# Reading a minibinder interface, one mutation at a time

The target is 2-C-methyl-D-erythritol 2,4-cyclodiphosphate synthase from Xanthomonas campestris pv. campestris, and the design is an 85-residue minibinder.

Target sequence: MSFNFRIGQGYDVHAFGPGDHLMLGGVRMAHSHGVLAHSDGDVVLHALCDAMLGGLALGDIGVHFPPSDARWKGADSAQFVQHCDQLLRDRGWRVGNADITVICERPKVGPHALAMRERIAGLLAIELDAVSVKATTSEKLGFTGRSEGIAAQAAVLLGKIAA

Starting binder sequence: QTAEDRAWLNSPLFRRQKALTEEAVREGDPSILEQLAPVISEDVLEVLYSVKENVRAKLEEGDKGFSASDYIRRQLLHAWRYYRQ

In silico complex, binder last:
């Protein structure tokens, strides 16, 4: 039996560190902290990449964008998404939809969700209503609840491109 | 768009938020947005800073179909819907 659909799932976490902004879902958000990362630290786009790669069993973001590779130091995580999208398309697949949850106490992500959806839809060349971004707190529980860091989950449905 | 959305989009406060955000983009000067600090919450002001930066980034991409005015309107309406609840 052959299926023309696959699911992929990703999860990423970054600790808060010094800084005055975050990159989330390809948008800049003012914040009293930054994150500790080798790239721009966009936990949403990193989880999205892991979901895209996972759907075709291509490994994870660390395999494709190793921290030891100087090309990616300080890199814009949108570049990672574009590379993953090209890998899918080269293999005859594309993202059909994406569903994303951001977990943090602060910043408030909800007011920025439309901007994140628009950015991600543009990067994936899919419709706005195919990208969902949701946010939740951890109710002050655990590392996200103690404001030690920020987490994101992403799920994608991949579709086979007609030959 | 609801009637409530249209009323907000026509309000003096919304028009001022949009105009100052557009000016902050044109001038490359986020301090212009501080004029709103007495009349909006810090959370809303932080949204305006973020919108200003994201407009600048989008303009740098050179997308001929991008409208800064339309983008700002859509993002500010979205944020208002969020905070009024």
């Amino acid at each position: 039996m052959s299926f023309n659909f696959r699911i992929g799932q990703g999860y990423d976490v970054h600790a808060f560190g010094p800084g005055d902004h975050l990159m989330l879902g390809g948008v800049r958000m003012a914040h009293s902290h930054g994150v500790l990362a080798h790239s721009d630290g966009d936990v949403v786009l990193h989880a999205l990449c892991d979901a895209m790669l996972g759907g075709l069993a291509l490994g994870d973001i660390g395999v494709h964008f190793p921290p030891s590779d100087a090309r990616w130091k300080g890199a814009d995580s949108a570049q990672f998404v574009q590379h993953c999208d090209q890998l899918l398309r080269d293999r005859g697949w594309r993202v059909g939809n994406a569903d994303i949850t951001v977990i943090c106490e602060r910043p408030k992500v909800g007011p920025h969700a439309l901007a994140m959806r628009e950015r991600i839809a543009g990067l994936l060349a899919i419709e706005l209503d195919a990208v969902s971004v949701k946010a939740t707190t951890s109710e002050k529980l655990g590392f996200t609840g103690r404001s030690e860091g920020i987490a994101a989950q992403a799920a994608v449905l991949l579709g086979k491109i007609a030959a | 768009q609801t009637a409530e959305d249209r009323a907000w989009l026509n309000s003096p406060l919304f028009r001022r938020q949009k105009a100052l955000t557009e000016e902050a983009v044109r001038e490359g000067d986020p301090s212009i947005l501080e004029q709103l600090a007495p009349v909006i919450s810090e959370d809303v002001l932080e949204v305006l800073y973020s919108v200003k930066e994201n407009v600048r980034a989008k303009l740098e991409e050179g997308d001929k179909g991008f409208s800064a005015s339309d983008y700002i309107r859509r993002q500010l309406l979205h944020a208002w819907r969020y905070y009024r609840q």

The site on the target combines a strand, V27 to A30, with a helical stretch from G110 to R119 and the nearby loop residues R106 and K108. The binder's helix 4 runs past the strand and reaches target R106, P111 and H112, while its helix 5 lies against the helical stretch.

All structures and outcomes here are computed rather than measured, so read every effect on binding as a prediction. Each step makes one mutation in the reference, the best design up to that point, and compares the variant with it.

## Step 1: Y82N

True or false: compared with the reference, Y82N changes predicted binding very little.

Result: False; modelled binding deteriorates.

Binder Y82, on helix 5, rests against target G110 and P111. Asparagine reaches the same residues, but its small polar amide probably covers them less well than an aromatic ring. Tyrosine stays.

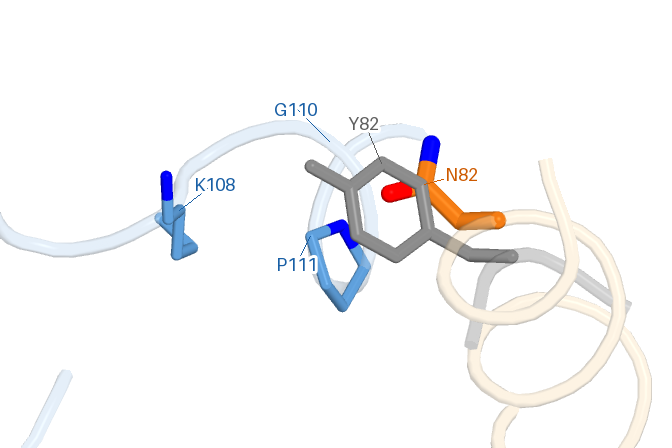
Y82N beside target K108, G110 and P111, with the old side chain in gray, the new one in orange and target residues in blue. Dashes in these pictures mark polar contacts in a single prediction; a bond that most other predictions lack is treated as absent in the text.

## Step 2: H78Q

Is the H78Q variant a poorer binder than the reference?

Result: Yes, it is predicted to be far poorer.

On helix 5, binder H78 hydrogen bonds to the backbone of target G110 and sits against P111 and L114. With glutamine, the binder cannot be placed reliably on the target, so there are no new contacts to interpret. A flexible amide appears to be no substitute for the ring, and H78 remains.

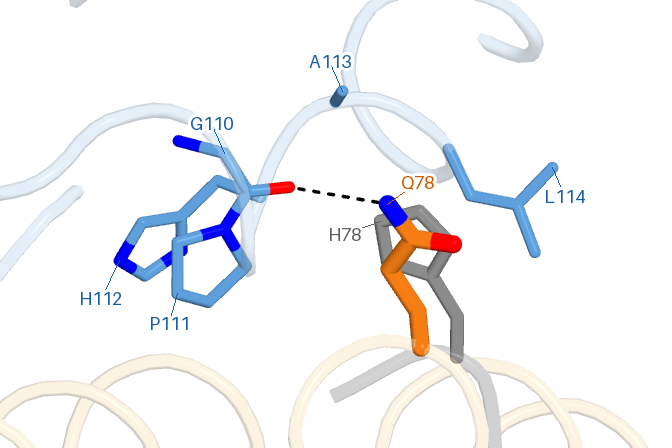
H78Q with the target stretch from G110 to L114.

## Step 3: E61Q

Is E61Q positive, negative or null for predicted affinity?

Result: Negative, most likely.

Binder E61, on helix 4, only grazes target R119, and glutamine makes no lasting contact at all. Removing a negative charge near an arginine could matter, but so faint a contact does not really explain the loss. The mutation is dropped.

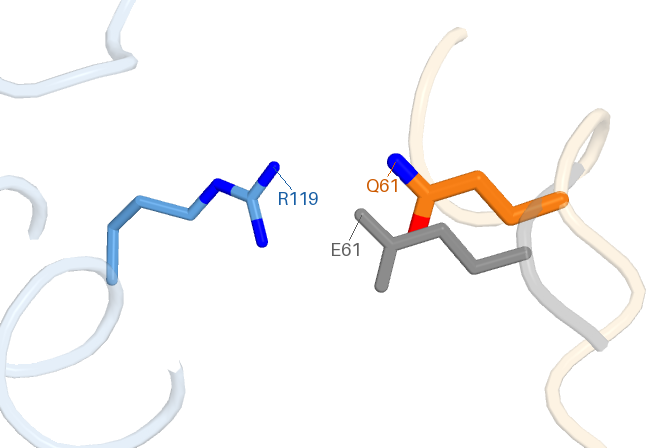
E61Q near target R119.

## Step 4: S50Q

With S50Q, is binding tightened or loosened?

Result: Loosened, by the look of the prediction.

Binder S50, on helix 4, hydrogen bonds to the backbone of target A30. Glutamine bonds to the backbone of target R28 instead and leans on M29 and H112. Meanwhile, binder D43 loses its salt bridge to target R106, and binder E53 and N54 lose their packing and backbone hydrogen bond, respectively, with target R28. The longer side chain seems to displace its neighbours, and serine is retained.

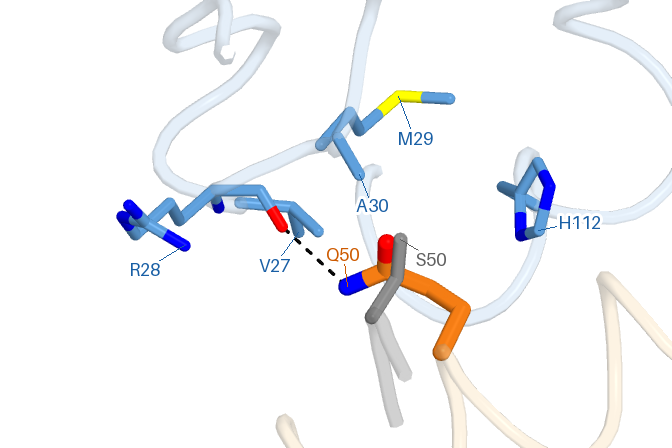
S50Q with target V27, R28, M29, A30 and H112.

## Step 5: Y82W

Is the Y82W variant worse at binding than the reference?

Result: No, it is predicted to be better.

Tryptophan keeps tyrosine's contacts with target G110 and P111 and extends to K108. Glycine, proline and the hydrocarbon stem of lysine all offer surfaces for a flat ring, and the larger indole plausibly covers more of them. Y82W enters the reference.

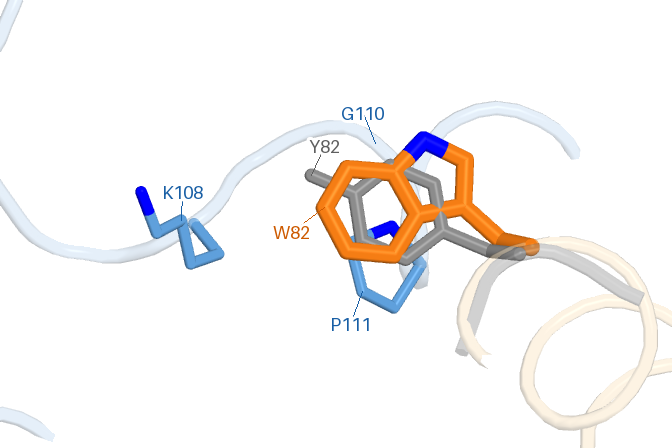
Y82W against target K108, G110 and P111.

## Step 6: E61R

What is the predicted binding consequence of E61R?

Result: None.

In the current reference, binder E61 forms a salt bridge with target R119. Arginine puts like charges together there, yet the design fares about the same. New contacts with target K108, a salt bridge from binder D43 and packing from binder Y83, may compensate. Since glutamine hurt in an earlier reference, charge alone cannot explain this position. E61 stays.

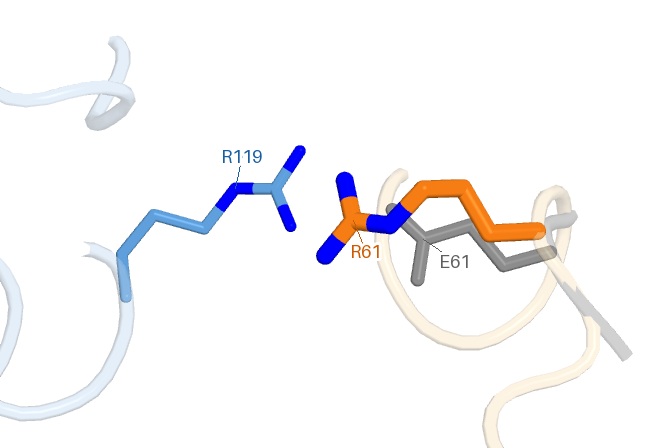
E61R next to target R119.

## Step 7: H78W

True or false: H78W makes very little difference to modelled binding.

Result: False; binding is predicted to weaken.

Tryptophan preserves the hydrogen bond to target G110 and the packing on P111 and L114, and adds A113. Elsewhere, binder N54 shifts its packing from target V27 to R28, binder D43 gains a salt bridge to target K108, and binder E61 loses its bridge to target R119. The bulkier ring may fit only by nudging the rest of the interface. The reference keeps histidine.

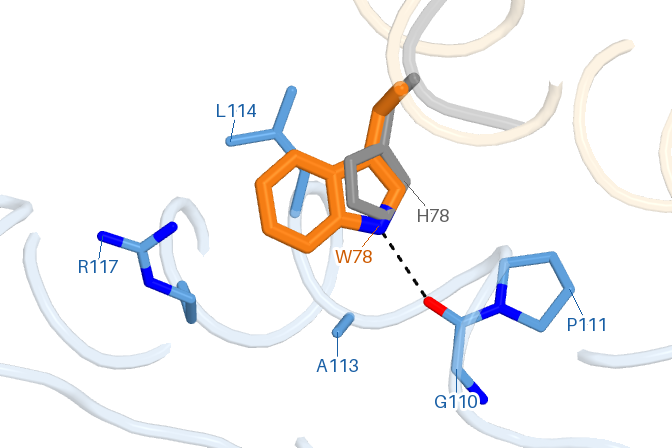
H78W among target G110, P111, A113, L114 and R117.

## Step 8: H78V

Does H78V make a poorer binder than the reference?

Result: Yes, a much poorer one, as computed.

Valine still touches target P111 and L114, but its side chain cannot hydrogen bond to G110. Binder N54, Q75 and A79 also lose their packing on target V27, L114 and P111, respectively. Taken together, the substitutions suggest that this spot wants a compact ring that also hydrogen bonds, and H78 is kept.

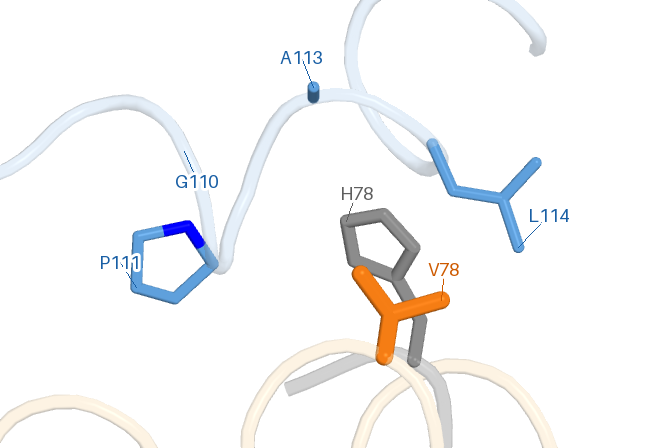
H78V with target G110, P111, A113 and L114.

## Step 9: E53Q

How does E53Q rate for expected affinity: positive, negative or null?

Result: Null, most likely.

Binder E53, on helix 4, lies against target R28. Glutamine does too and adds a hydrogen bond to it, while binder N54 slips off target V27 and binder E61 loses its salt bridge to target R119. These changes may cancel, and the negative charge at position 53 looks dispensable. The reference is unchanged.

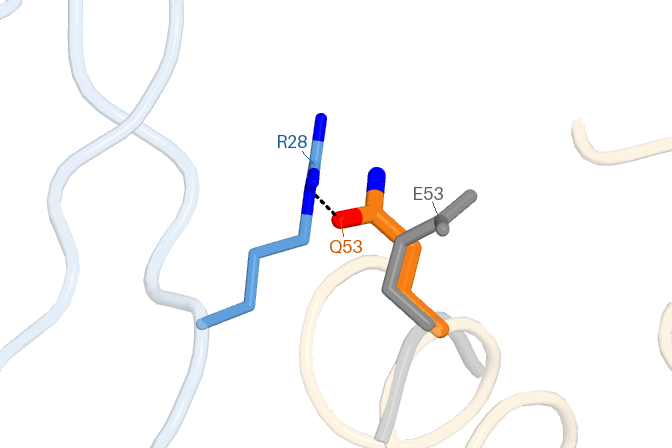
E53Q beside target R28.

## Step 10: Y49I

Does Y49I tighten or loosen binding?

Result: It appears to tighten modelled binding slightly.

Binder Y49, on helix 4, hardly reaches target A30, whereas isoleucine settles against it. A branched hydrocarbon suits alanine's methyl group, and a small nonpolar contact would fit the modest gain. Y49I is carried forward alongside Y82W.

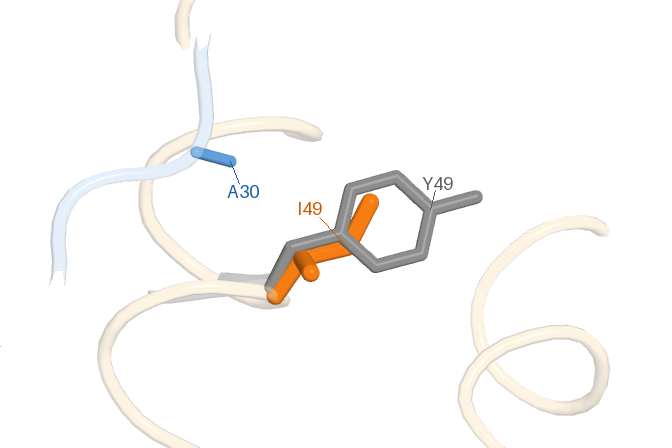
Y49I next to target A30.

## Step 11: W82Y

Is the W82Y variant worse at binding than the reference?

Result: Yes, it is predicted to be worse.

Going back to tyrosine keeps the packing on target G110 and P111 and adds a hydrogen bond to the G110 backbone, but gives up K108. Binder E46 gains a salt bridge to target R106, while binder V47 loses touch with target H112. As in step 5, broad ring coverage seems to be what counts, here outweighing the new polar contacts. W82 stays.

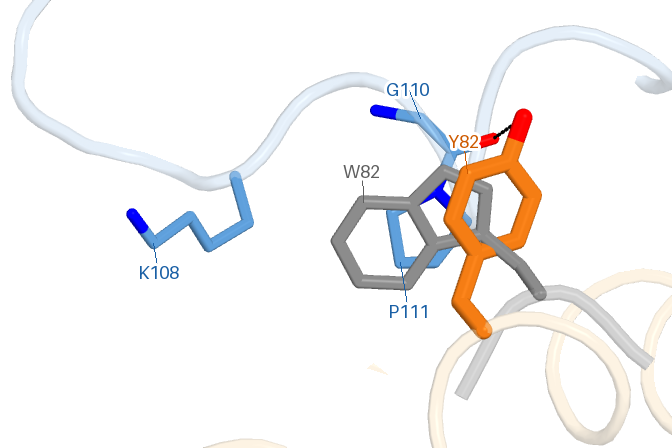
W82Y with target K108, G110 and P111.

## Step 12: W80F

What verdict describes the computed effect of W80F on binding?

Result: None.

Neither ring at this helix 5 position makes sustained contact with the target. Elsewhere, binder D43 and E46 gain salt bridges to target K108 and R106, binder E61 loses its own to target R119, and binder V47 replaces A79 against target P111. This reshuffling apparently evens out, and W80 is retained.

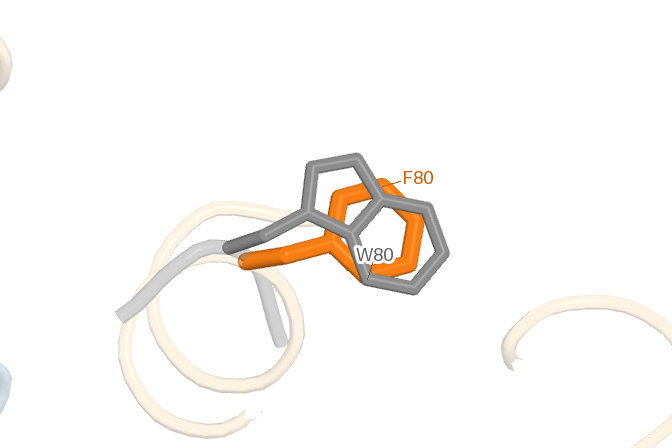
W80F on the binder, with no target residue near enough to be drawn.

## Step 13: S50Q

True or false: in a reference that now carries I49 and W82, S50Q changes predicted binding very little.

Result: False; modelled binding deteriorates again.

Glutamine once more trades the backbone bond at target A30 for one at R28, plus packing on M29 and H112. Binder N54 loses its contact with target V27 and its bond to the R28 backbone, and binder D43 switches its salt bridge from target R106 to K108. The repeat suggests that binder Q50 competes with N54 for the same piece of strand. Serine stays.

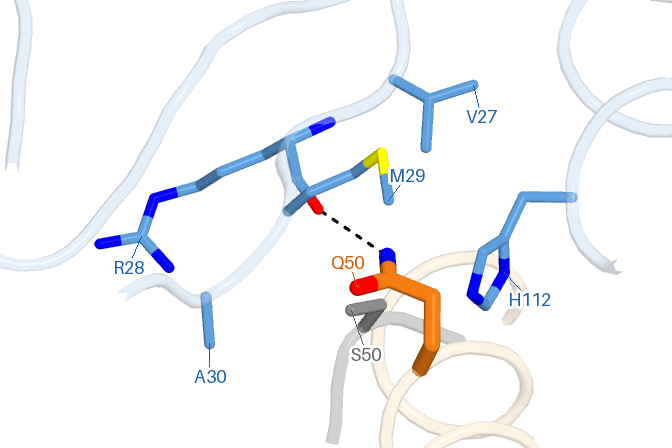
S50Q beside the target strand from V27 to A30 and target H112.

## Step 14: V47D

Is the V47D variant a poorer binder than the reference?

Result: Yes, it is expected to be poorer.

Binder V47, on helix 4, rests on target H112. Aspartate touches both P111 and H112 and hydrogen bonds to the histidine. Binder D43 also engages target K108, while binder N54 and E61 let go of target V27 and R119. Taking a carboxylate out of water probably costs more than the new hydrogen bond repays, and valine remains.

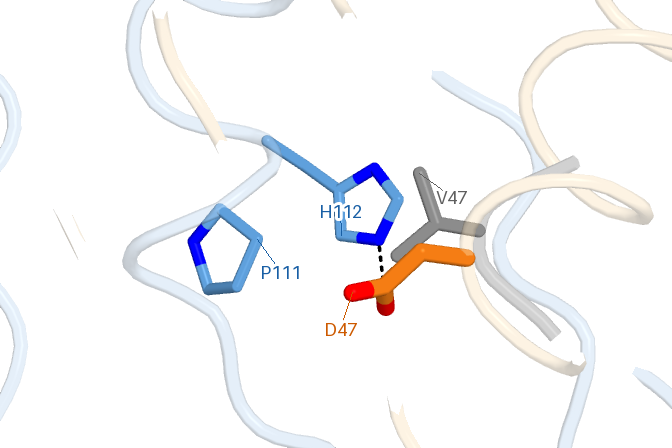
V47D with target P111 and H112.

## Step 15: E53Y

Would you rate E53Y positive, negative or null for predicted affinity?

Result: Positive, most likely.

Both glutamate and tyrosine lie against target R28, so the contacts alone do not explain the gain. An aromatic face can pair well with arginine's flat, charged end, which would fit tyrosine helping where glutamine makes no difference. E53Y joins the reference.

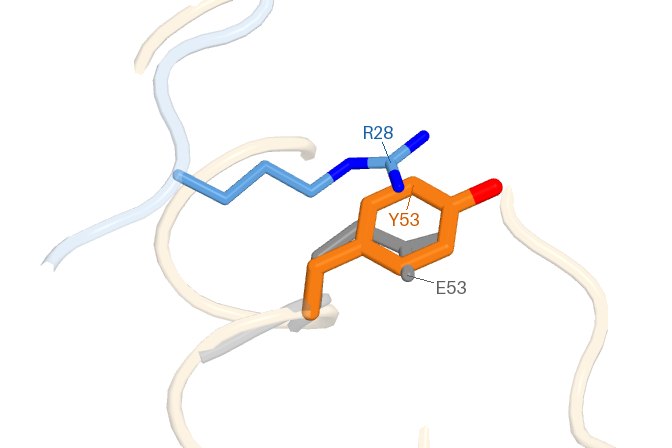
E53Y against target R28.

## Step 16: Y71F

With Y71F, is binding tightened or loosened?

Result: Loosened, going by the prediction.

Binder Y71, on helix 5, just brushes target A115 and E118, and phenylalanine brushes only E118. The missing hydroxyl may matter at this polar edge or within the binder itself, but such light contacts leave the cause open. Y71 is kept.

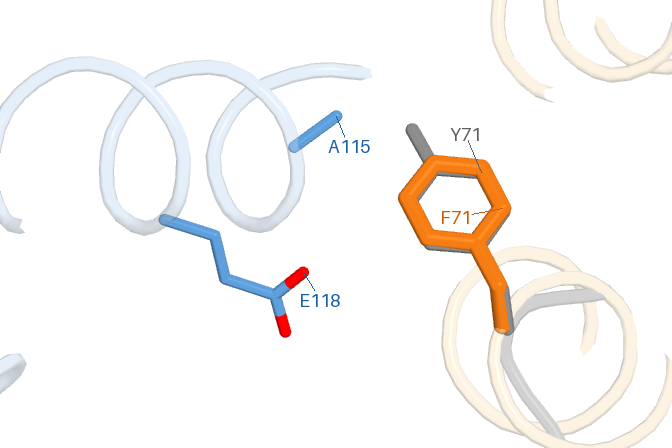
Y71F near target A115 and E118.

## Step 17: Q75Y

Is the Q75Y variant worse at binding than the reference?

Result: No, it is predicted to be slightly better.

Binder Q75, on helix 5, sits against target L114 and A115 and hydrogen bonds to E118 and the A115 backbone. Tyrosine gives up those bonds and L114, stays against A115, and both packs and hydrogen bonds with target H112. Ring contact with the histidine may narrowly outweigh what is lost. Q75Y is adopted.

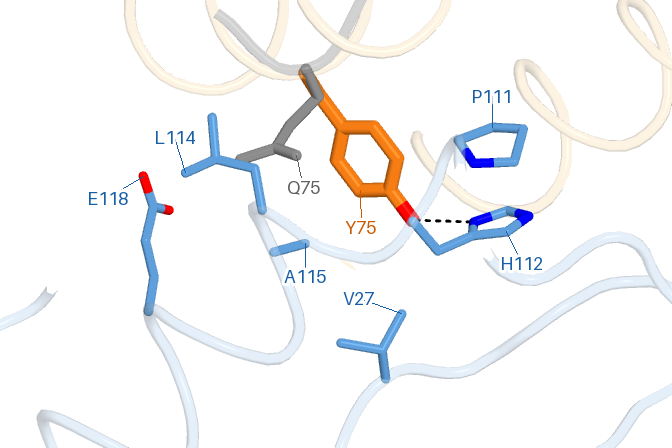
Q75Y among target V27, P111, H112, L114, A115 and E118.

## The design with Y49I, E53Y, Q75Y and Y82W

The best design overall carries these four mutations. It is predicted to bind far better than the start, and its interface is modelled with confidence.

Final binder sequence: QTAEDRAWLNSPLFRRQKALTEEAVREGDPSILEQLAPVISEDVLEVLISVKYNVRAKLEEGDKGFSASDYIRRYLLHAWRWYRQ

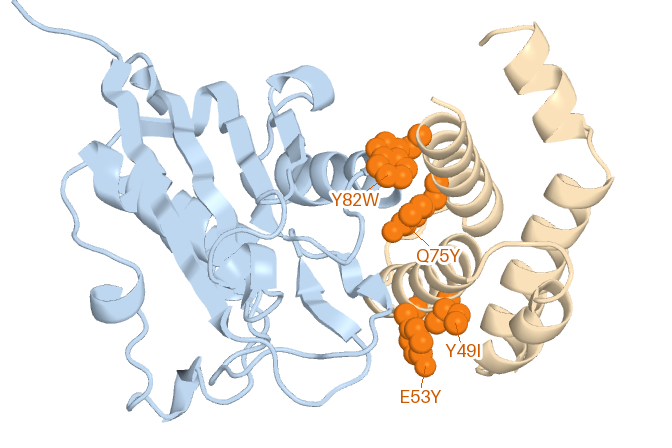
The whole final complex, with the target in pale blue, the binder in pale orange and the side chains that differ from the start as orange spheres.

## What this target wants from a binder

Against the target's helical stretch, the predictions favor rings from helix 5. Binder position 78 is the most sensitive one tested and prefers histidine, which bonds to the backbone of target G110 while fitting against P111 and L114. Position 82 does best with a broad tryptophan across target K108, G110 and P111, and position 75 slightly prefers a tyrosine that reaches target H112. Binder A79 and Y83 also surround target P111, and binder D43 and R74 form salt bridges with target R106 and E118, though these four binder positions go untested.

On helix 4, the predictions favor a small serine at 50, bonded to the backbone of target A30, which leaves binder N54 free to bond to the backbone of target R28. They also favor tyrosine at 53 against target R28, nonpolar valine over aspartate at 47 and, slightly, isoleucine at 49 against target A30.

The modelled outcomes argue against glutamine, valine or tryptophan at binder position 78, a smaller side chain at 82 and glutamine at 50. For less clear reasons, they also disfavor glutamine at 61 and removal of the hydroxyl at 71. Several variants add a hydrogen bond and fare no better, so weigh each new contact against what the rest of the interface gives up.